# Reading a minibinder interface on a Sphingomonas DUF4376 protein

The target is a DUF4376 domain-containing protein from Sphingomonas, possibly just one domain of it. The site consists of an accessible strand and the helix and loop that follow it.

Target sequence: MAEFWVIYDPIDGNERWRGSGPAGASALQEIPEGLSLAVVPMEVVRTAQLDLEVLRTFACRKVDQSAEALRMRFLTPGAGQAITYTRKEAEARAWSIDNSVAVPFLTREAAARSMTLADLAAEVISQADAWVMVGAEIEGMRMGAKTSVAAAETFGAIVAAAELQWPA

Starting minibinder, 74 residues: SSPIANINISFLDPEEVDAIIEVEGNILEFEFRDRDGSLAASFLLPTDDPEEALREVEEVVRRKGIRVRVIRRR

Folding the sequences together gives this model.
């Protein structure tokens, strides 16, 4: 119900003032040019000095949430769909090694799409490899951000370290 | 420009809250409490000129129609 926030200078990372109010109150605050606003858990602002360890814990949760949001942008939903993709990939890789293996998922899709098995297997493997690379990049970003959060020593540096940016 | 000008308290009901203002050293704190003593909002402002900041806060709070119940200087 209550909101808690800090106005800070992103250049030096230092607090300028803090406030609290009902939900939505932070959005009503005017932010002076050159300053930034961050909404934080109450425990960050409850003491005279900002509790940066609580902020780091909160920042790491935000990193995990941001990484999951990125994963959802690039993955199709549904557990049944995930199982199907895994089986198609396994078929495509096995068939690429030994064309005599049974590939019921690829056979049905190739027929429906009027593709050769070779072209479909290549497409499936290429797509799977691209998704592995995307997932690996997101995991690297997640763990790098957490390392940066742990190393950051000011309010603003912690907030900045938690922001994940996927290259457009 | 003054940080006080950027603090928006328009979400507070002037008929339902009183203001409590405390200055300690270079820190100005101001709280808004309901009639039952519950905290409705609070702000903490480090300042190099706490007496000027106090005058600004008191003026803004009173102009919004909110009664200043207590001012403490430590």

The binder's third strand pairs with the target's strand, with backbone hydrogen bonds from binder S42 to target S20 and from binder L44 to target R18. An N-terminal binder loop lies across target W17 and the stretch from P22 to P32.

All structures and binding effects here come from computed models of the complex, not from measurements. Each variant is made from the template, meaning the best design so far, and compared with it.

## The middle of the paired strand

A41Q/F43M changes two positions on the binder's strand: A41 grazes target S20 and G21, while F43 rests on target W5 and G19. Scored against the template, this variant is predicted to bind far worse. It has no reliable pose, so its new contacts cannot be read. Methionine may be a poor substitute for a flat ring, but the larger glutamine could also be responsible.

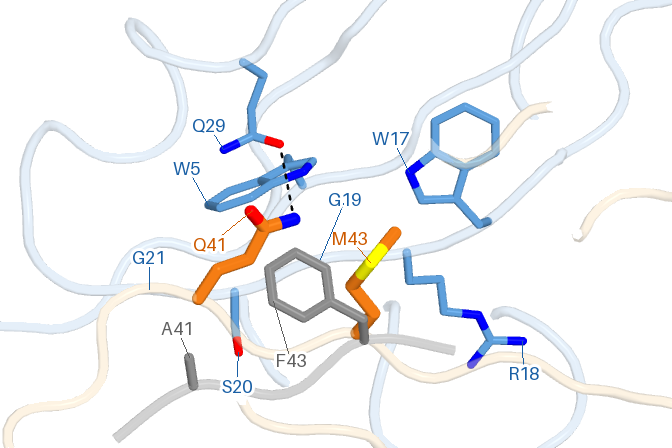
Binder mutations A41Q/F43M, with old side chains in gray, new ones in orange, and target residues including W5, G19, S20 and G21 in blue. Each close-up shows one of several predicted models, with close polar atoms joined by dashes; the description keeps to bonds found in a majority of the models.

F43A, on its own, trims the ring that lies on target W5 and G19 to a methyl group. With it introduced, predicted affinity falls sharply, and the binder cannot be placed with confidence. Glycine has no side chain, so G19 probably leaves a hollow beside W5 that phenylalanine fills and alanine cannot.

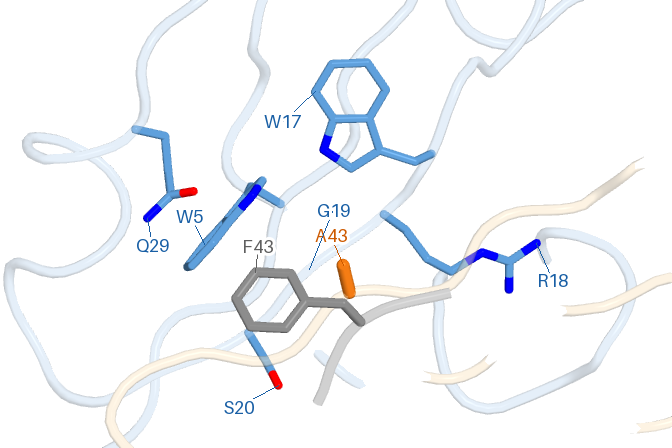
Binder F43A with target W5, Q29 and the strand from W17 to S20.

F11A/L45Q alters the loop's F11, which sits against target P22, A25 and L28, and the strand's L45, which leans on target W17. If both mutations are made, the binder is expected to bind much more weakly. No dependable complex emerges. Each mutation removes nonpolar surface from a different patch, so either or both could explain the loss.

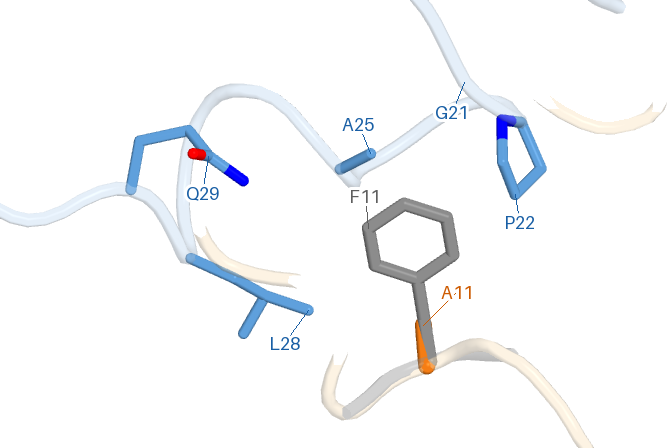
Binder F11A, laid onto the template's pose, with target P22, A25 and L28.

A40G/F43H removes the methyl of A40, which just brushes target G21 and P22, and changes the ring over target W5 and G19. Against the template, its modelled binding is judged far worse, and its placement is uncertain. Histidine is smaller and more polar than phenylalanine, and glycine tends to loosen strands, so both are plausible causes.

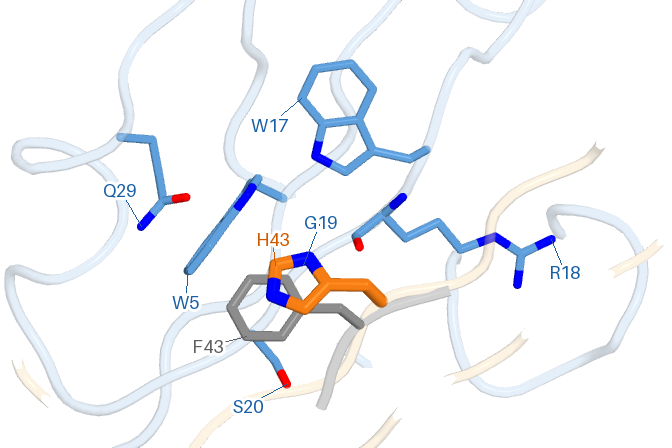
Binder F43H with target residues including W5, G19 and Q29.

F43E/L44I puts an acid in place of that same ring and exchanges L44, which lies along target R18, for its isomer. With the pair introduced, computed affinity drops steeply, leaving no trustworthy pose. Burying a carboxylate against tryptophan is likely to be costly, although the isoleucine's share cannot be separated out.

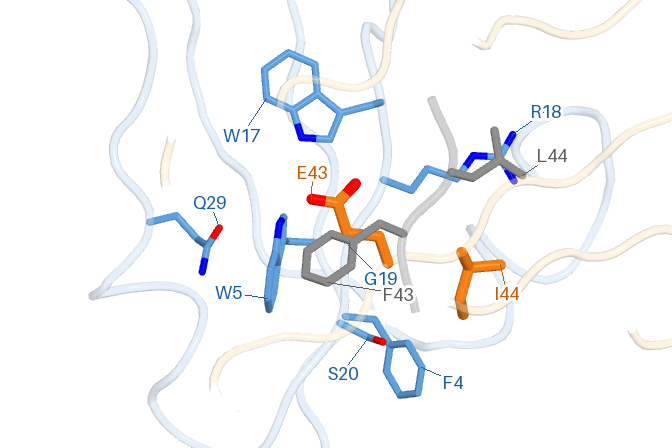
Binder F43E/L44I with target F4, W5, R18 and G19.

## The N-terminal loop and the strand beside it

F11L/A41D replaces the ring touching target P22, A25 and L28, along with the alanine skimming target S20 and G21. If these changes are made, the binder is predicted to hold the target far less well. The model settles on no convincing arrangement. Leucine may cover the helix patch less fully, or aspartate may sit badly near the target's backbone carbonyls.

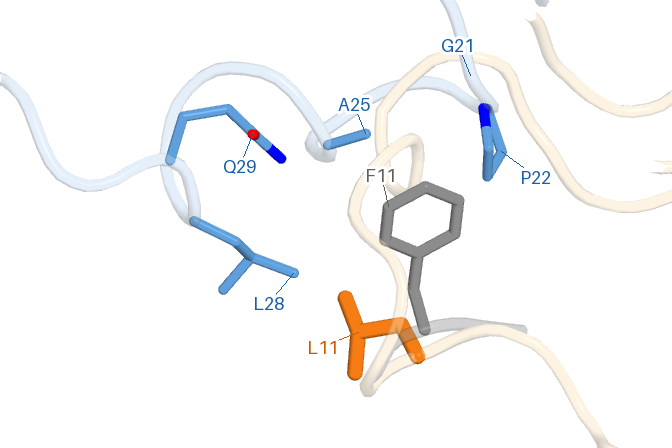
Binder F11L, overlaid on the template's pose, with target P22, A25 and L28.

P3V/N6R changes two loop residues that touch target W17. Binder N6 also contacts target E30 and P32 and shares a backbone hydrogen bond with E30. Compared with the template, the variant is judged worse in predicted binding. R6 forms a salt bridge with E30 and still meets P32, but loses W17 and the backbone bond, while V3 hardly reaches W17. An exposed charge pair apparently does not repay the lost fit.

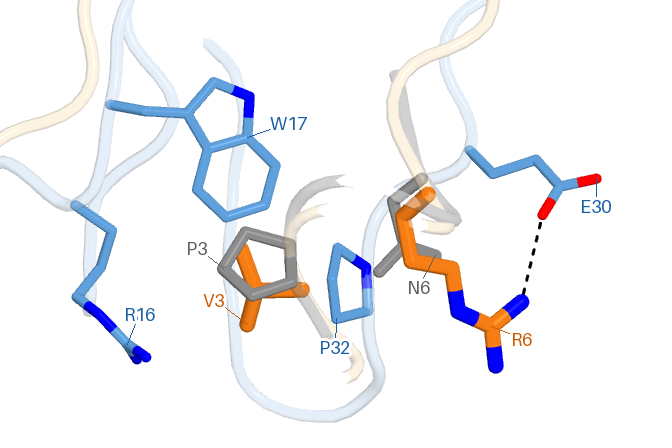
Binder P3V/N6R with target R16, W17, E30 and P32.

P3A/A40V shrinks the proline on target W17 and enlarges the alanine at the fringe of target G21 and P22. With both in place, expected affinity falls a long way. No pose is firm enough to inspect. A more flexible loop and crowding at binder position 40 are both possible explanations.

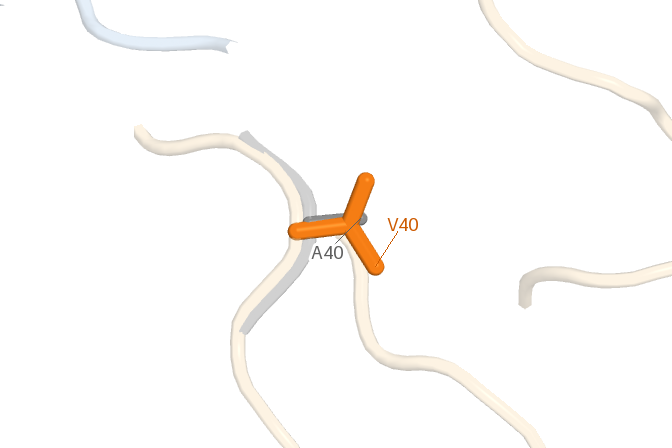
Binder A40V, laid onto the template's pose, with no target residue near enough to be drawn.

P3I changes only the proline resting on target W17. If it is made, the binder is predicted to bind less well. I3 still lies against W17, but binder L45 loses its own contact with that ring. Proline's compact, constrained shape may help several binder residues share the tryptophan, which would also fit the losses in the valine and alanine variants.

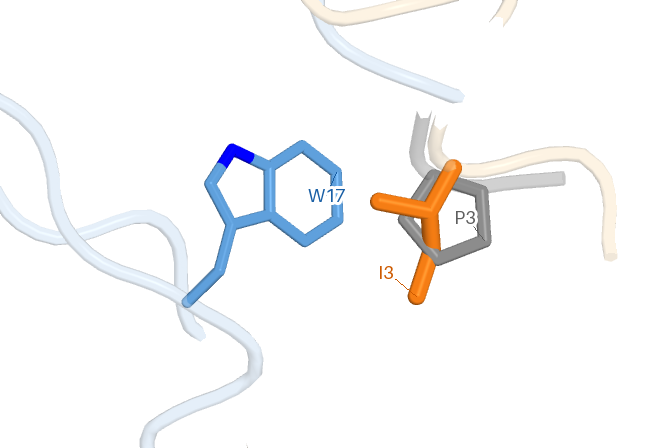
Binder P3I beside target W17.

N8L replaces an asparagine that hydrogen bonds to the backbone of target L28, lies against target Q29, and bonds to Q29 through its own backbone. Set against the template, its computed binding is far worse. L8 finds no lasting contact and the pose shifts: binder F11 leaves target P22, A25 and L28, while binder F43 picks up Q29. Leucine is similar in size but has no amide, which suggests that the side-chain hydrogen bond holds this loop in position.

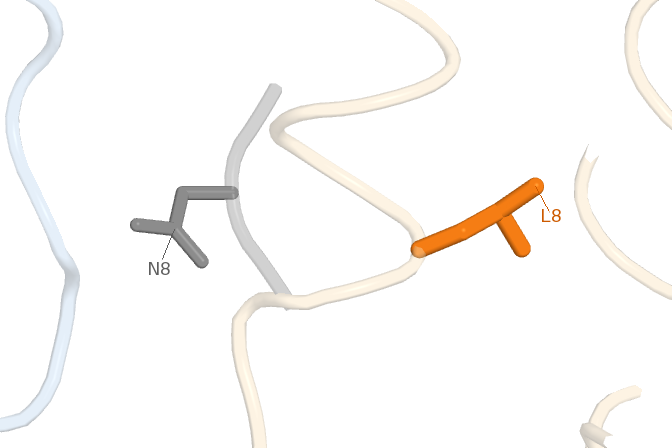
Binder N8L, with the old binder laid onto the new pose and no target residue close enough to be drawn.

## The aromatic contacts

N6D/F11M changes the asparagine among target W17, E30 and P32 and the ring on target P22, A25 and L28. With these introduced, modelled affinity falls heavily, and no credible binding mode remains. Aspartate could be repelled by E30, and flexible methionine could fit the helix patch less snugly.

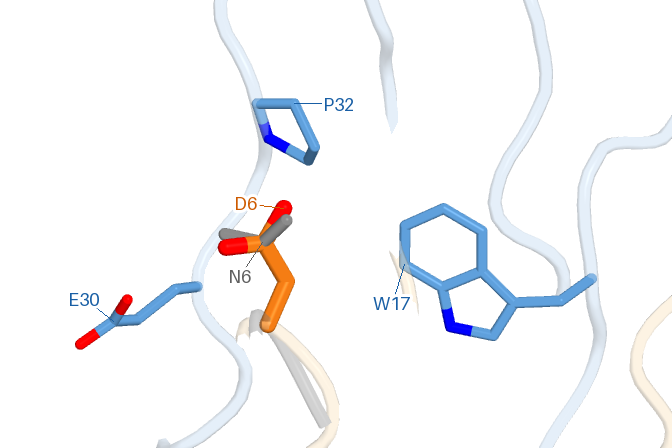
Binder N6D, superposed on the template's pose, with target W17, E30 and P32.

F11V/F43L makes two binder rings aliphatic, one on target P22, A25 and L28 and the other on target W5 and G19. If both are swapped, binding is expected to be far weaker. The binder's position becomes unreliable. Since both replacements are nonpolar, size or flatness probably matters at one site at least.

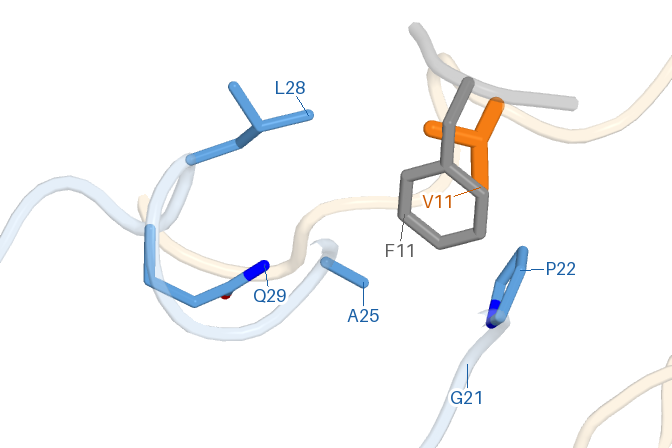
Binder F11V with target G21, P22, A25, L28 and Q29.

N6I/F43Y puts a branched hydrocarbon where asparagine meets target W17, E30 and P32, and adds a hydroxyl to the ring on target W5 and G19. Weighed against the template, its predicted binding is much poorer, with no well-defined complex. The hydroxyl may lack room, or isoleucine may distort the loop near E30.

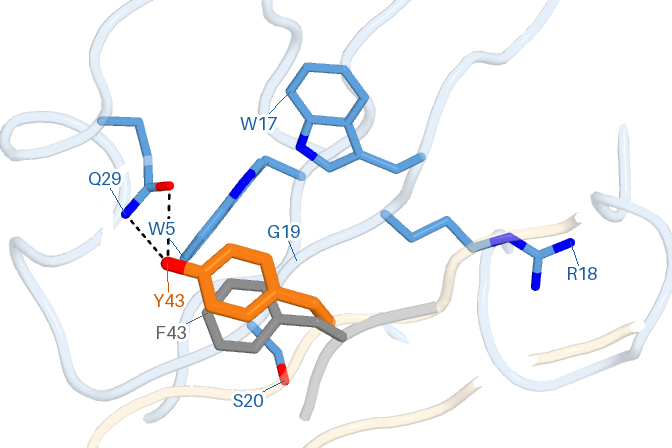
Binder F43Y with target residues including W5, G19 and Q29.

F11Y/L44R adds a hydroxyl to the ring on target P22, A25 and L28, and replaces the leucine alongside target R18 with arginine. With this pair introduced, predicted affinity rises, and the variant becomes the template. Y11 keeps the same partners. R44 retains the packing and backbone bond with R18 and also reaches target A48, while binder I7 loses touch with target W17.

The two arginines bring like charges close together, but arginine also offers a long nonpolar stem, and its extra reach may outweigh the repulsion. Because the mutations arrive together, neither can take the credit alone.

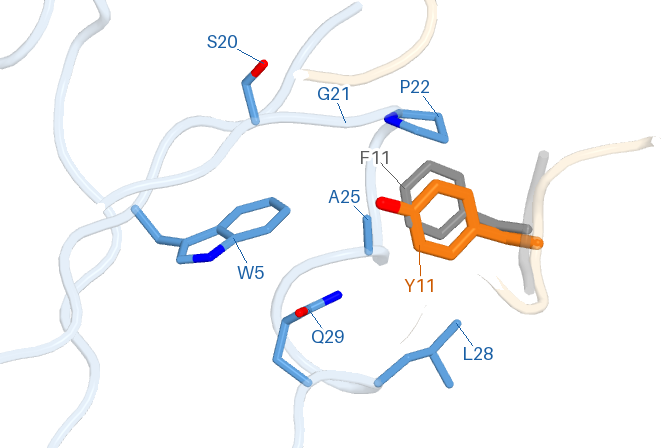
Binder F11Y with target residues including P22, A25 and L28.

## The flanks of the paired strand

R44V, made on the new template, shortens the arginine that touches target R18 and A48 and removes its charge. If it is made, the binder is predicted to bind far worse. V44 keeps the backbone bond and packing with R18 but no longer reaches A48. Side-chain reach thus seems to matter more than relieving the like charges, although this comparison does not rank arginine against the original leucine. R44 stays.

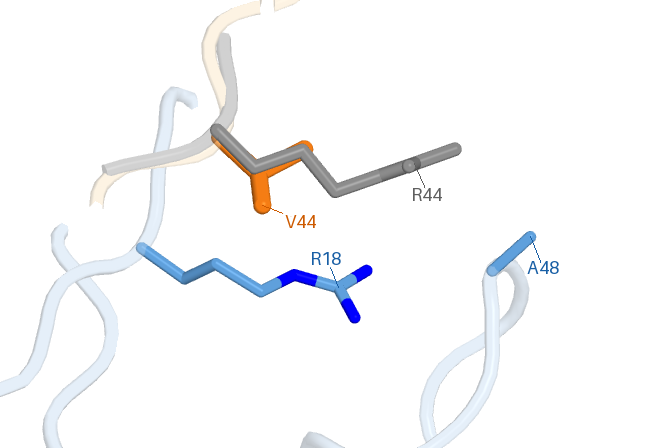
Binder R44V with target R18 and A48.

A41S adds a hydroxyl to the alanine that lightly touches target S20 and G21. Scored against the template, its predicted binding is judged better, and the mutation is kept. S41 hydrogen bonds to the backbone of S20, probably reinforcing the neighbouring strand pairing with little added bulk. Glutamine and aspartate were tried here only alongside other mutations, so their own effects remain unknown.

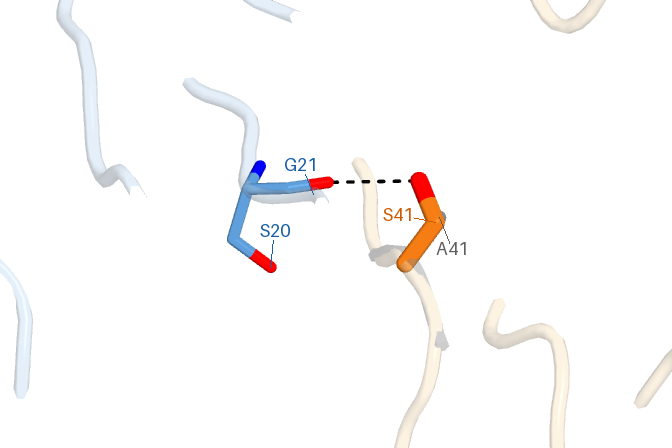
Binder A41S with target S20 and G21.

## The interface as a whole

The best design carries F11Y/A41S/L44R. Its modelled interface is confident, and it is predicted to bind far better than the starting design.

Final sequence: SSPIANINISYLDPEEVDAIIEVEGNILEFEFRDRDGSLASSFRLPTDDPEEALREVEEVVRRKGIRVRVIRRR

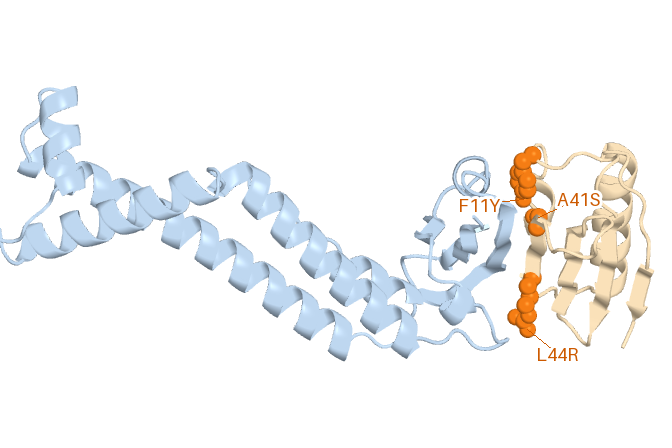
The whole final complex, with the target in pale blue, the binder in pale orange, and the side chains changed by F11Y/A41S/L44R as orange spheres.

The predictions favor a binder strand that pairs with target R18 and S20 through the backbones of positions 44 and 42. On that strand they favor phenylalanine at 43 over target W5 and G19, a small hydrogen-bonding serine at 41, and a long side chain at 44, here arginine, that reaches target A48.

In the binder's loop, they favor asparagine at 8 for its bond to the target's L28 backbone, and proline at 3, which shares target W17 with binder N6 and L45. An aromatic ring at 11 appears to suit target P22, A25 and L28, although the evidence for positions 6, 11 and 45 comes only from paired mutations.

The changes to avoid, going by the models, are stripping the ring from 43, shortening 44 to valine, replacing the amide at 8 with a hydrocarbon, and trading the proline at 3 for a branched residue. Charge alone is a poor guide at this site, where close packing and hydrogen bonds to the target's backbone appear to count for more.